Student: The target is translation initiation factor IF-1 from Thermus thermophilus: MAKEKDTIRTEGVVTEALPNATFRVKLDSGPEILAYISGKMRMHYIRILPGDRVVVEITPYDPTRGRIVYRK

The starting binder is: GPEAFLDELDSLESNNELAQFFQAFVTEGLMNGLLSPETAREARKYADVLAEKATEELSEEFLASVRDFLRSFARRNPEEARELAAALREALQ

Folding the sequences together gives this model.
Amino acid sequence: MAKEKDTIRTEGVVTEALPNATFRVKLDSGPEILAYISGKMRMHYIRILPGDRVVVEITPYDPTRGRIVYRK
Amino acid sequence: GPEAFLDELDSLESNNELAQFFQAFVTEGLMNGLLSPETAREARKYADVLAEKATEELSEEFLASVRDFLRSFARRNPEEARELAAALREALQ
């Protein structure tokens, strides 16, 4: 059965930079998730640092992981 | 089929690229509904380790098991692999 893509854009603050272009992000909703950085942000050499506010895409069915799509 | 996914995997030139690819694989696979629950549980174990250790700290045996997991996924799930290859190209580009 094909599954529908079901993503939510939400905001949070980066709490930790981890190996291999991965980051912990504390969401405004409360949980901390593990997010990777999108290729567009890597292509622009945008540095992500603890304290930065970011927009992430997550799924409500497994909100423990997401994709950073924008740095504010 | 699985060819686009396997070609992408084979094109990776470093362990750091492999680790980054795997994190995108797990996340995009979950977001697009392309991983079975069992596959997702196993993939998260690898992804958690890769988030905690630089690839220089990981054994060659562990890194080989990461590659083998990805190859096995693609061969067992050719339709999902095809769809995921497209999503990964867009996400990592």
């Amino acid at each position: 059965m094909a599954k529908e893509k079901d993503t939510i854009r939400t905001e949070g603050v980066v709490t930790e930079a981890l190996p291999n272009a991965t980051f912990r992000v504390k969401l405004d909703s409360g949980p901390e998730i593990l997010a990777y950085i999108s290729g567009k942000m890597r292509m622009h050499y945008i540095r992500i640092l603890p304290g930065d506010r970011v927009v992430v895409e997550i799924t409500p069915y497994d909100p423990t992981r997401g994709r950073i799509v924008y740095r504010k | 089929g699985p060819e686009a996914f396997l070609d992408e995997l084979d094109s990776l030139e470093s362990n750091n690229e492999l680790a980054q690819f795997f994190q995108a694989f797990v996340t995009e696979g979950l977001m697009n509904g392309l991983l079975s629950p069992e596959t997702a549980r196993e993939a998260r174990k690898y992804a958690d380790v890769l988030a905690e250790k630089a690839t220089e700290e990981l054994s060659e045996e562990f890194l080989a098991s990461v590659r083998d997991f990805l190859r096995s996924f693609a061969r067992r799930n050719p339709e999902e692999a095809r769809e995921l290859a497209a999503a990964l190209r867009e996400a990592l580009q």

Tutor: All structures and binding effects here are computed rather than measured, reflecting how a structure prediction model judges the interface.

Student: The first mutant combines Leu30Ile and Met31Leu in helix 2 with Ala47Glu in helix 3. Leu30 grazes target Thr59, Asp62 and Arg65, Met31 rests on target Thr7, Glu57 and Thr59, and Ala47 just reaches Arg65. Does this give the target a stronger partner?

Tutor: Yes, a stronger predicted partner, which becomes the running best. Ile30 packs against target Asp62 and Arg65, and Leu31 against Thr7, Ile58, Thr59 and Arg67. Glu47 meets target Leu34 and forms a salt bridge with Arg65. Enclosing that arginine may help, though no change is isolated.

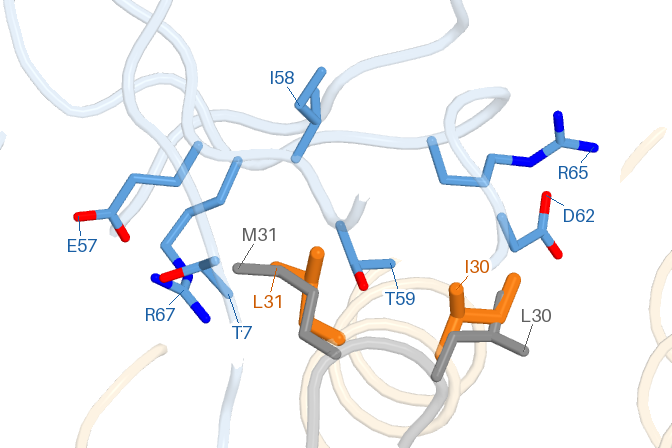
Met31Leu and Leu30Ile near target Thr7, Thr59, Asp62 and Arg65, with old side chains gray, new ones orange and target residues blue. Here and below, any dashes link polar atoms that lie close in one sampled model; only those that persist from model to model count as bonds in the text.

Student: Binder Gln20 touches target Ala21, Glu28 bonds with target Tyr36 and Arg67, and Glu52 brushes target Pro19. Would you expect Gln20Tyr, Glu28Leu and Glu52Ile to destabilise the complex?

Tutor: Yes, it is likely much less stable, and the binder cannot be placed reliably. Leucine can make neither Glu28's hydrogen bond nor its salt bridge, which is one possible cause.

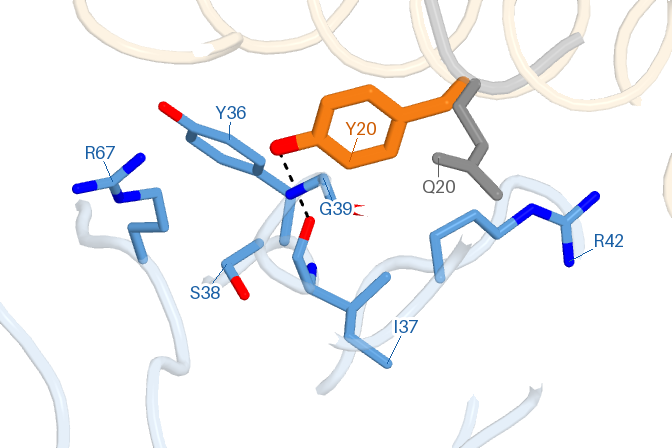
Gln20Tyr, with the old binder laid onto the new pose, near target Tyr36, Arg42 and Arg67.

Student: Say whether Glu52Leu alone, at that light contact between helix 3 and target Pro19, hurts or helps binding.

Tutor: It hurts predicted binding slightly. Leucine still only brushes Pro19. Elsewhere, binder Gln20 gains a hydrogen bond to target Arg42, while binder Glu28 approaches the like-charged target Glu4. These contacts offer no clear explanation.

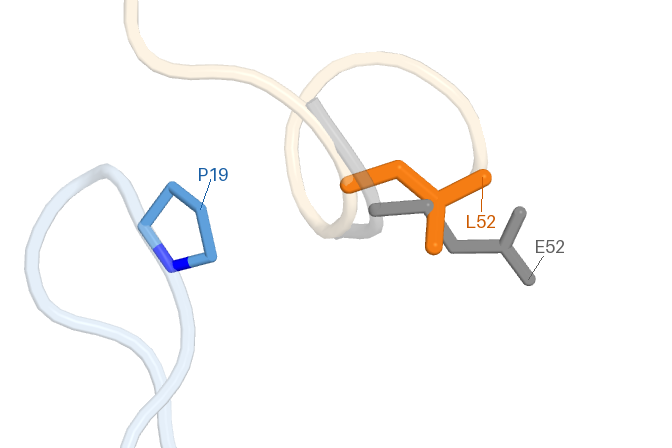
Glu52Leu beside target Pro19.

Student: Binder Leu31 sits against target Thr7, Ile58, Thr59 and Arg67, and loop residue Thr55 skims target Asn20. Do Leu31Ala and Thr55Pro reduce affinity?

Tutor: Yes, predicted affinity falls sharply, leaving no trustworthy pose. Alanine may be too short to fill leucine's space, and proline may distort the loop.

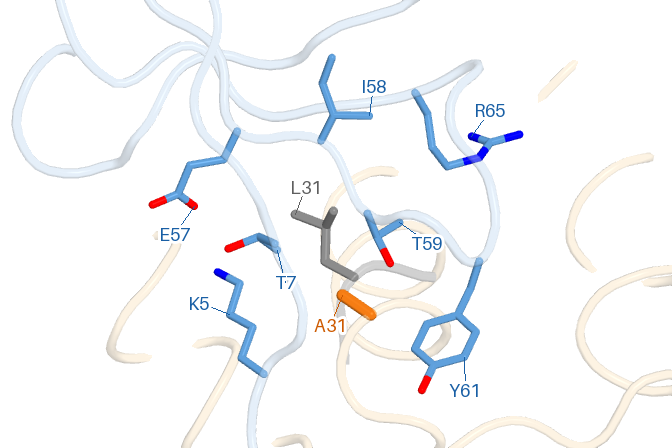
Leu31Ala near target Thr7, Ile58 and Thr59.

Student: Gln23 in helix 2 lies against target Thr22. Predict the direction in which Gln23Phe shifts affinity.

Tutor: Upward; affinity likely rises slightly, and this becomes the running best. Phe23 keeps Thr22 and adds target Asn20 and Leu34. The ring plausibly covers this partly nonpolar patch better than an amide does.

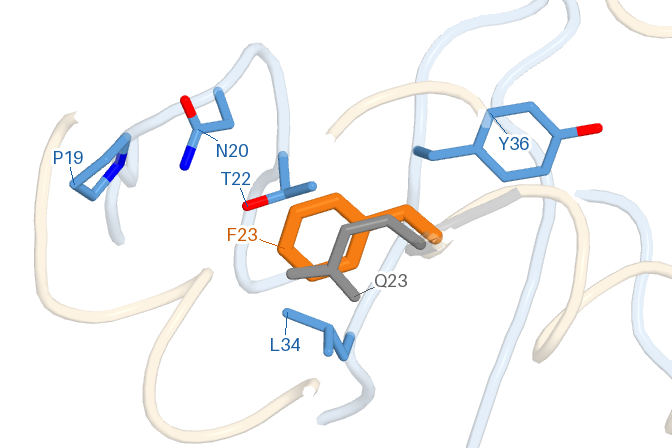
Gln23Phe among target Asn20, Thr22 and Leu34.

Student: In helix 3, Arg44 lies near the like-charged target Arg65, and Leu50 has a backbone hydrogen bond to target Asn20. Ala54, in the following loop, grazes target Pro19 and Asn20. Could you check whether Arg44Trp, Leu50Val and Ala54His make a stronger partner?

Tutor: No, a far weaker one is predicted, with its placement uncertain. Any relief of charge repulsion seems outweighed, perhaps because valine suits helices poorly or the rings do not fit.

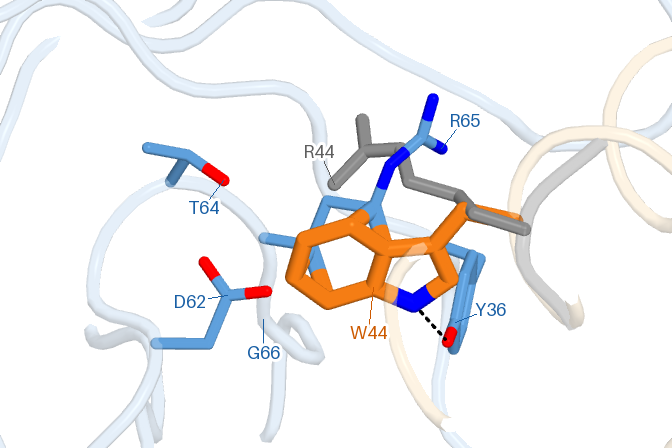
Arg44Trp, with the old binder laid onto the new pose, near target Asp62, Thr64 and Arg65.

Student: Binder Glu28 holds target Tyr36 and Arg67, while Ala54 lightly meets target Pro19 and Asn20. Would you expect Glu28Trp with Ala54Leu to destabilise the complex?

Tutor: Yes, it is likely destabilised severely, and no dependable pose emerges. Tryptophan cannot replace the charge pairing with Arg67, though crowding by Leu54 could also be responsible.

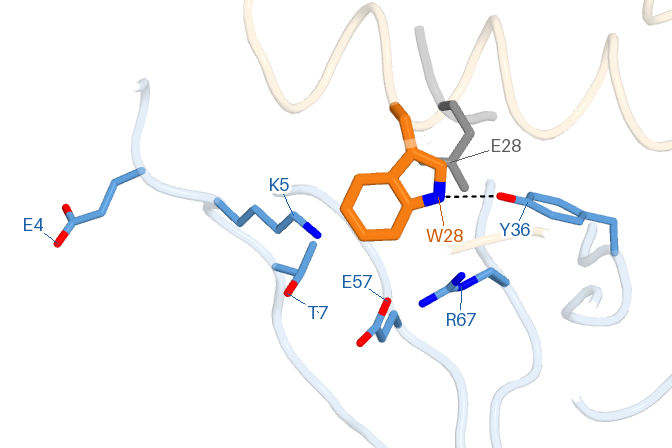
Glu28Trp near target Tyr36 and Arg67.

Student: Asp68 in helix 4 has no lasting target contact. Say whether Asp68Arg hurts or helps.

Tutor: Neither; predicted binding is about the same, so Asp68 stays. Arginine also fails to engage the target, which may explain the tolerance. New backbone hydrogen bonds from binder Asn32 and Gly33 to target Lys3 bring no evident benefit.

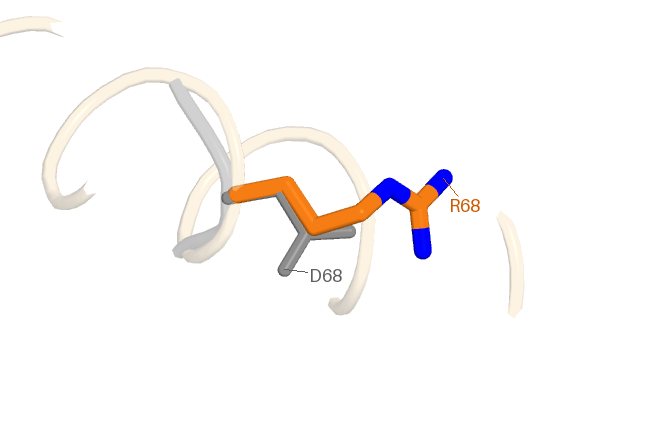
Asp68Arg, with no target residue close enough to draw.

Student: Asn16 in helix 2 skims target Asn20, while binder Glu47 touches target Leu34 and pairs with Arg65. Do Asn16Ala and Glu47Ala reduce affinity?

Tutor: Yes, computed affinity drops greatly. Ala16 has no steady contact, and Ala47 hardly reaches Arg65. Binder Thr27 and Ile30 also lose their packing against that arginine, and Phe23 loses target Leu34. Binder Asp48 takes up a salt bridge to Arg65, but apparently cannot make up for these losses.

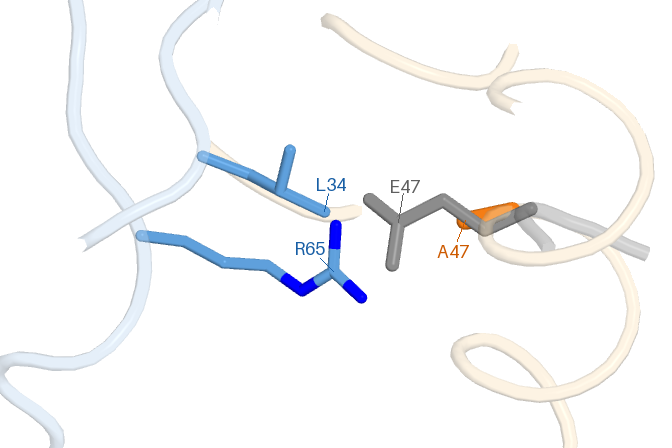
Glu47Ala beside target Leu34 and Arg65.

Student: Binder loop residue Gly33 has no steady contact. Leu92 in helix 5 has a backbone hydrogen bond to target Arg42, and the terminal Gln93 brushes target Gly39, Lys40 and Met43. Which way do Gly33Glu, Leu92Trp and Gln93Trp shift affinity?

Tutor: Downward; affinity likely drops. Trp92 adds contacts with target Gly39 and Met43, both tryptophans make backbone hydrogen bonds to Arg42, and Glu33 grazes target Tyr61. However, binder Glu47 stops packing against target Arg65. That, or losing a flexible glycine, may outweigh the gains.

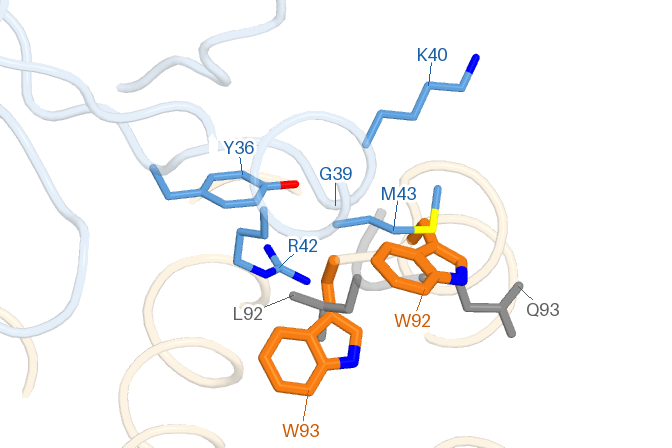
Leu92Trp and Gln93Trp near target Gly39, Arg42 and Met43.

Student: Glu8 in helix 1 has no lasting contact, and binder Asn16 just reaches target Asn20. Do Glu8Gln and Asn16Ala give a stronger partner than the running best?

Tutor: Yes, a stronger one is predicted, and both changes carry forward. Neither new residue steadily touches the target, and binder Phe23 loses Asn20, so contacts do not explain the gain. It does suggest that Glu47Ala was the damaging change when paired with Asn16Ala.

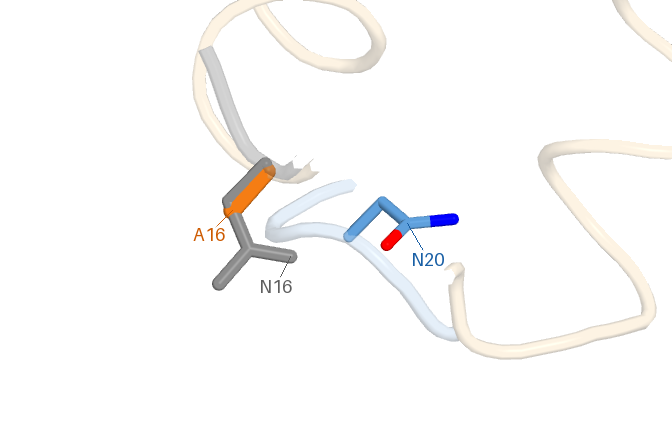
Asn16Ala near target Asn20.

Student: Ala51 in helix 3 skims target Leu18, Pro19 and Thr22, and Ala91 in helix 5 bonds backbone to backbone with target Gly39. Would Ala51Trp and Ala91His destabilise the complex?

Tutor: Yes, it is likely destabilised. Trp51 reaches target Leu34 and Arg65, while His91 keeps the backbone bond and adds target Arg67. But binder Phe23 loses Leu34, and binder Gln20 loses target Arg42. The larger side chains may displace useful contacts.

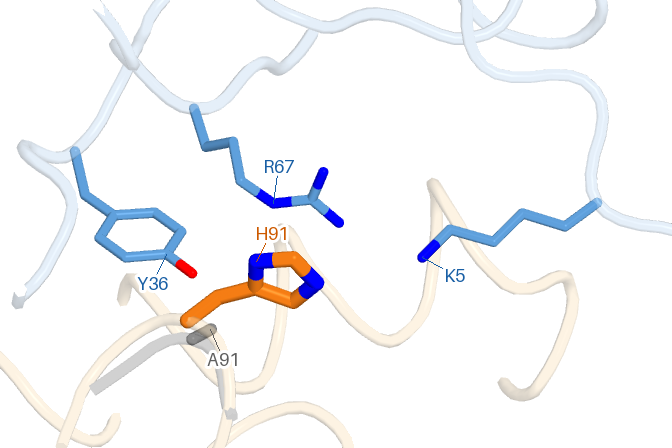
Ala91His near target Lys5, Tyr36 and Arg67.

Student: Asn32, ending helix 2, grazes target Ala2, Lys3 and Glu4. Does Asn32Ile hurt or help binding?

Tutor: Neither, by prediction, so it is not kept. Ile32 settles against Lys3, and binder Glu52 gains a salt bridge to target Arg24, but binder Gln20 loses its hydrogen bond to target Arg42. Gains and losses may cancel.

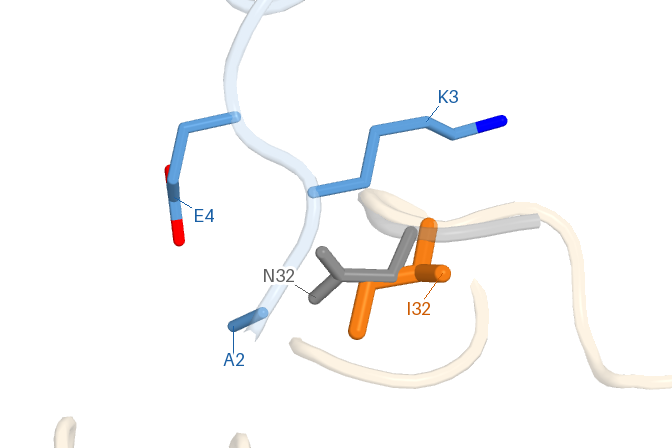
Asn32Ile beside target Ala2, Lys3 and Glu4.

Student: Binder Phe23 covers target Thr22 and Leu34, and Ala54 sits at the edge of target Pro19 and Asn20. Do Phe23Tyr and Ala54Ile reduce affinity?

Tutor: Yes, expected affinity falls steeply, with no reliable pose. The added hydroxyl may be awkward to bury. Alternatively, position 54 may lack room: histidine, leucine and isoleucine there all accompany large losses, though always alongside other changes.

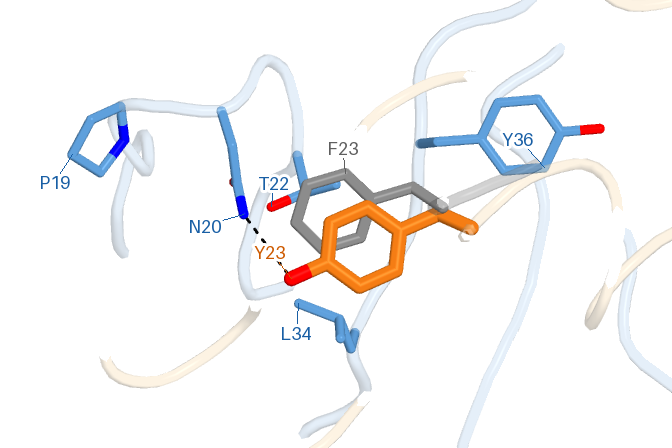
Phe23Tyr near target Thr22, Leu34 and Tyr36.

Student: Binder Glu52 only brushes target Pro19. Predict how Glu52Ile alone shifts affinity.

Tutor: In neither direction; affinity is likely unchanged, and Glu52 stays. Isoleucine touches Pro19 just as lightly, while binder Glu28 gains a salt bridge to target Lys3. Like leucine, it seems to find little to grip. This points to Gln20Tyr or Glu28Leu as the trouble in the earlier combination.

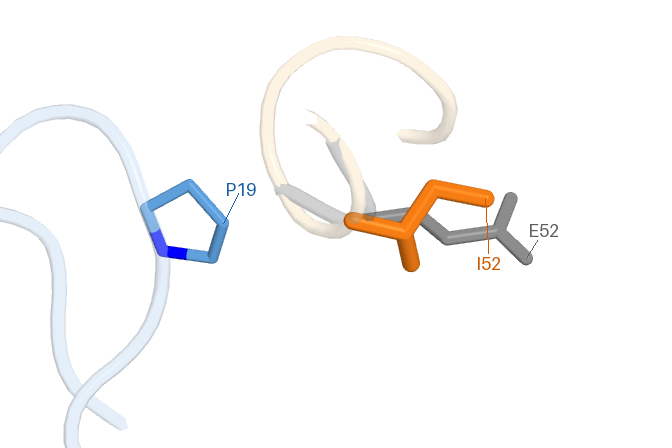
Glu52Ile beside target Pro19.

Student: Binder Ile30 rests against target Asp62 and Arg65. Could you check whether the reversal, Ile30Leu, gives a stronger partner?

Tutor: No, a weaker one is predicted. Leucine touches the same residues. Binder Arg44 gains bonds to target Asp62 and Thr64, while binder Gln20 trades packing against target Arg42 for a hydrogen bond to target Asn20. Isoleucine's branching may fit better, though the contacts leave the cause open.

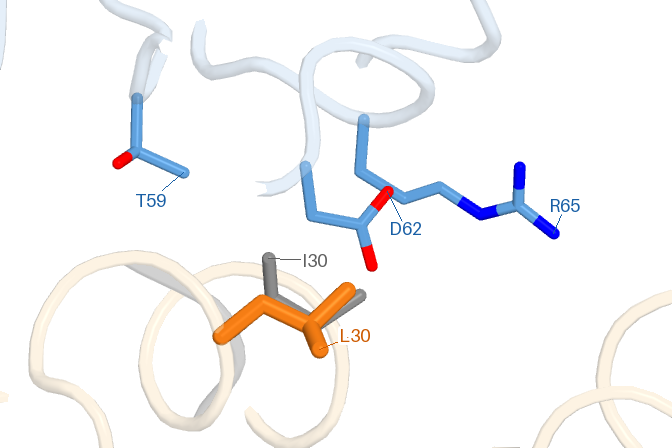
Ile30Leu near target Thr59, Asp62 and Arg65.

Student: Binder Glu28 bonds with target Tyr36 and Arg67 but lies near the like-charged Glu4. Binder Arg44 neighbours target Arg65, and Leu92 now skims target Tyr36, Gly39 and Arg42. Would Glu28Tyr, Arg44Tyr and Leu92Asp destabilise the complex?

Tutor: Yes, it is likely far less stable, and the pose is unresolved. Losing Glu28's salt bridge may again matter more than easing repulsion, though the other changes could contribute.

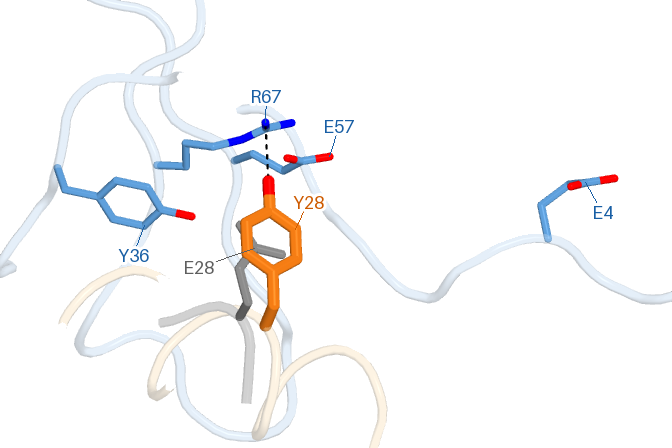
Glu28Tyr near target Glu4, Tyr36 and Arg67.

Student: Which design is best overall?

Tutor: The one carrying Glu8Gln, Asn16Ala, Gln23Phe, Leu30Ile, Met31Leu and Ala47Glu. Its predicted binding is far better than the starting binder's, with moderate confidence in the interface: GPEAFLDQLDSLESNAELAQFFFAFVTEGILNGLLSPETAREARKYEDVLAEKATEELSEEFLASVRDFLRSFARRNPEEARELAAALREALQ

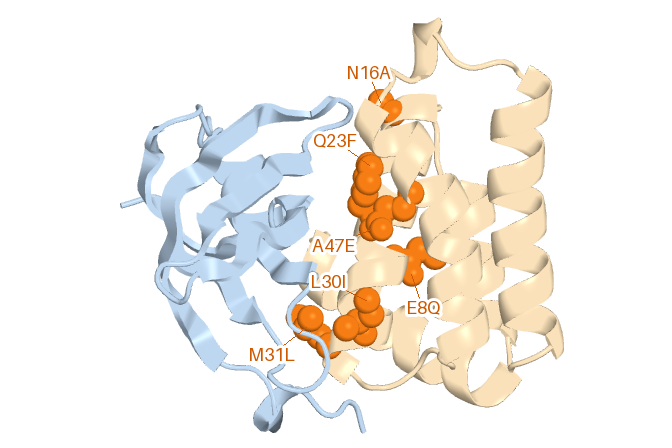
The final complex, with the target pale blue, the binder pale orange and side chains that differ from the start as orange spheres.

Student: What does this target want from a binder?

Tutor: The predictions favor an interface carried by helix 2: phenylalanine at 23 over target Thr22 and Leu34, isoleucine rather than leucine at 30 against target Asp62 and Arg65, and a sizeable nonpolar residue at 31 against target Thr7, Ile58 and Arg67. Binder Ala24 and Thr27 also rest on target Tyr36, though neither is varied.

They also favor acidic side chains facing the target's arginines, with Glu28 at Arg67 and Tyr36, and Glu47 at Arg65. Backbone hydrogen bonds to target Asn20 and Gly39 complete the modelled interface.

They argue against removing those glutamates, shrinking Leu31, enlarging Ala54 or adding bulky rings around the rim, although all of that evidence comes from combined changes. Extra contacts appear to be of little use when they disturb the packing around target Leu34 and Arg65.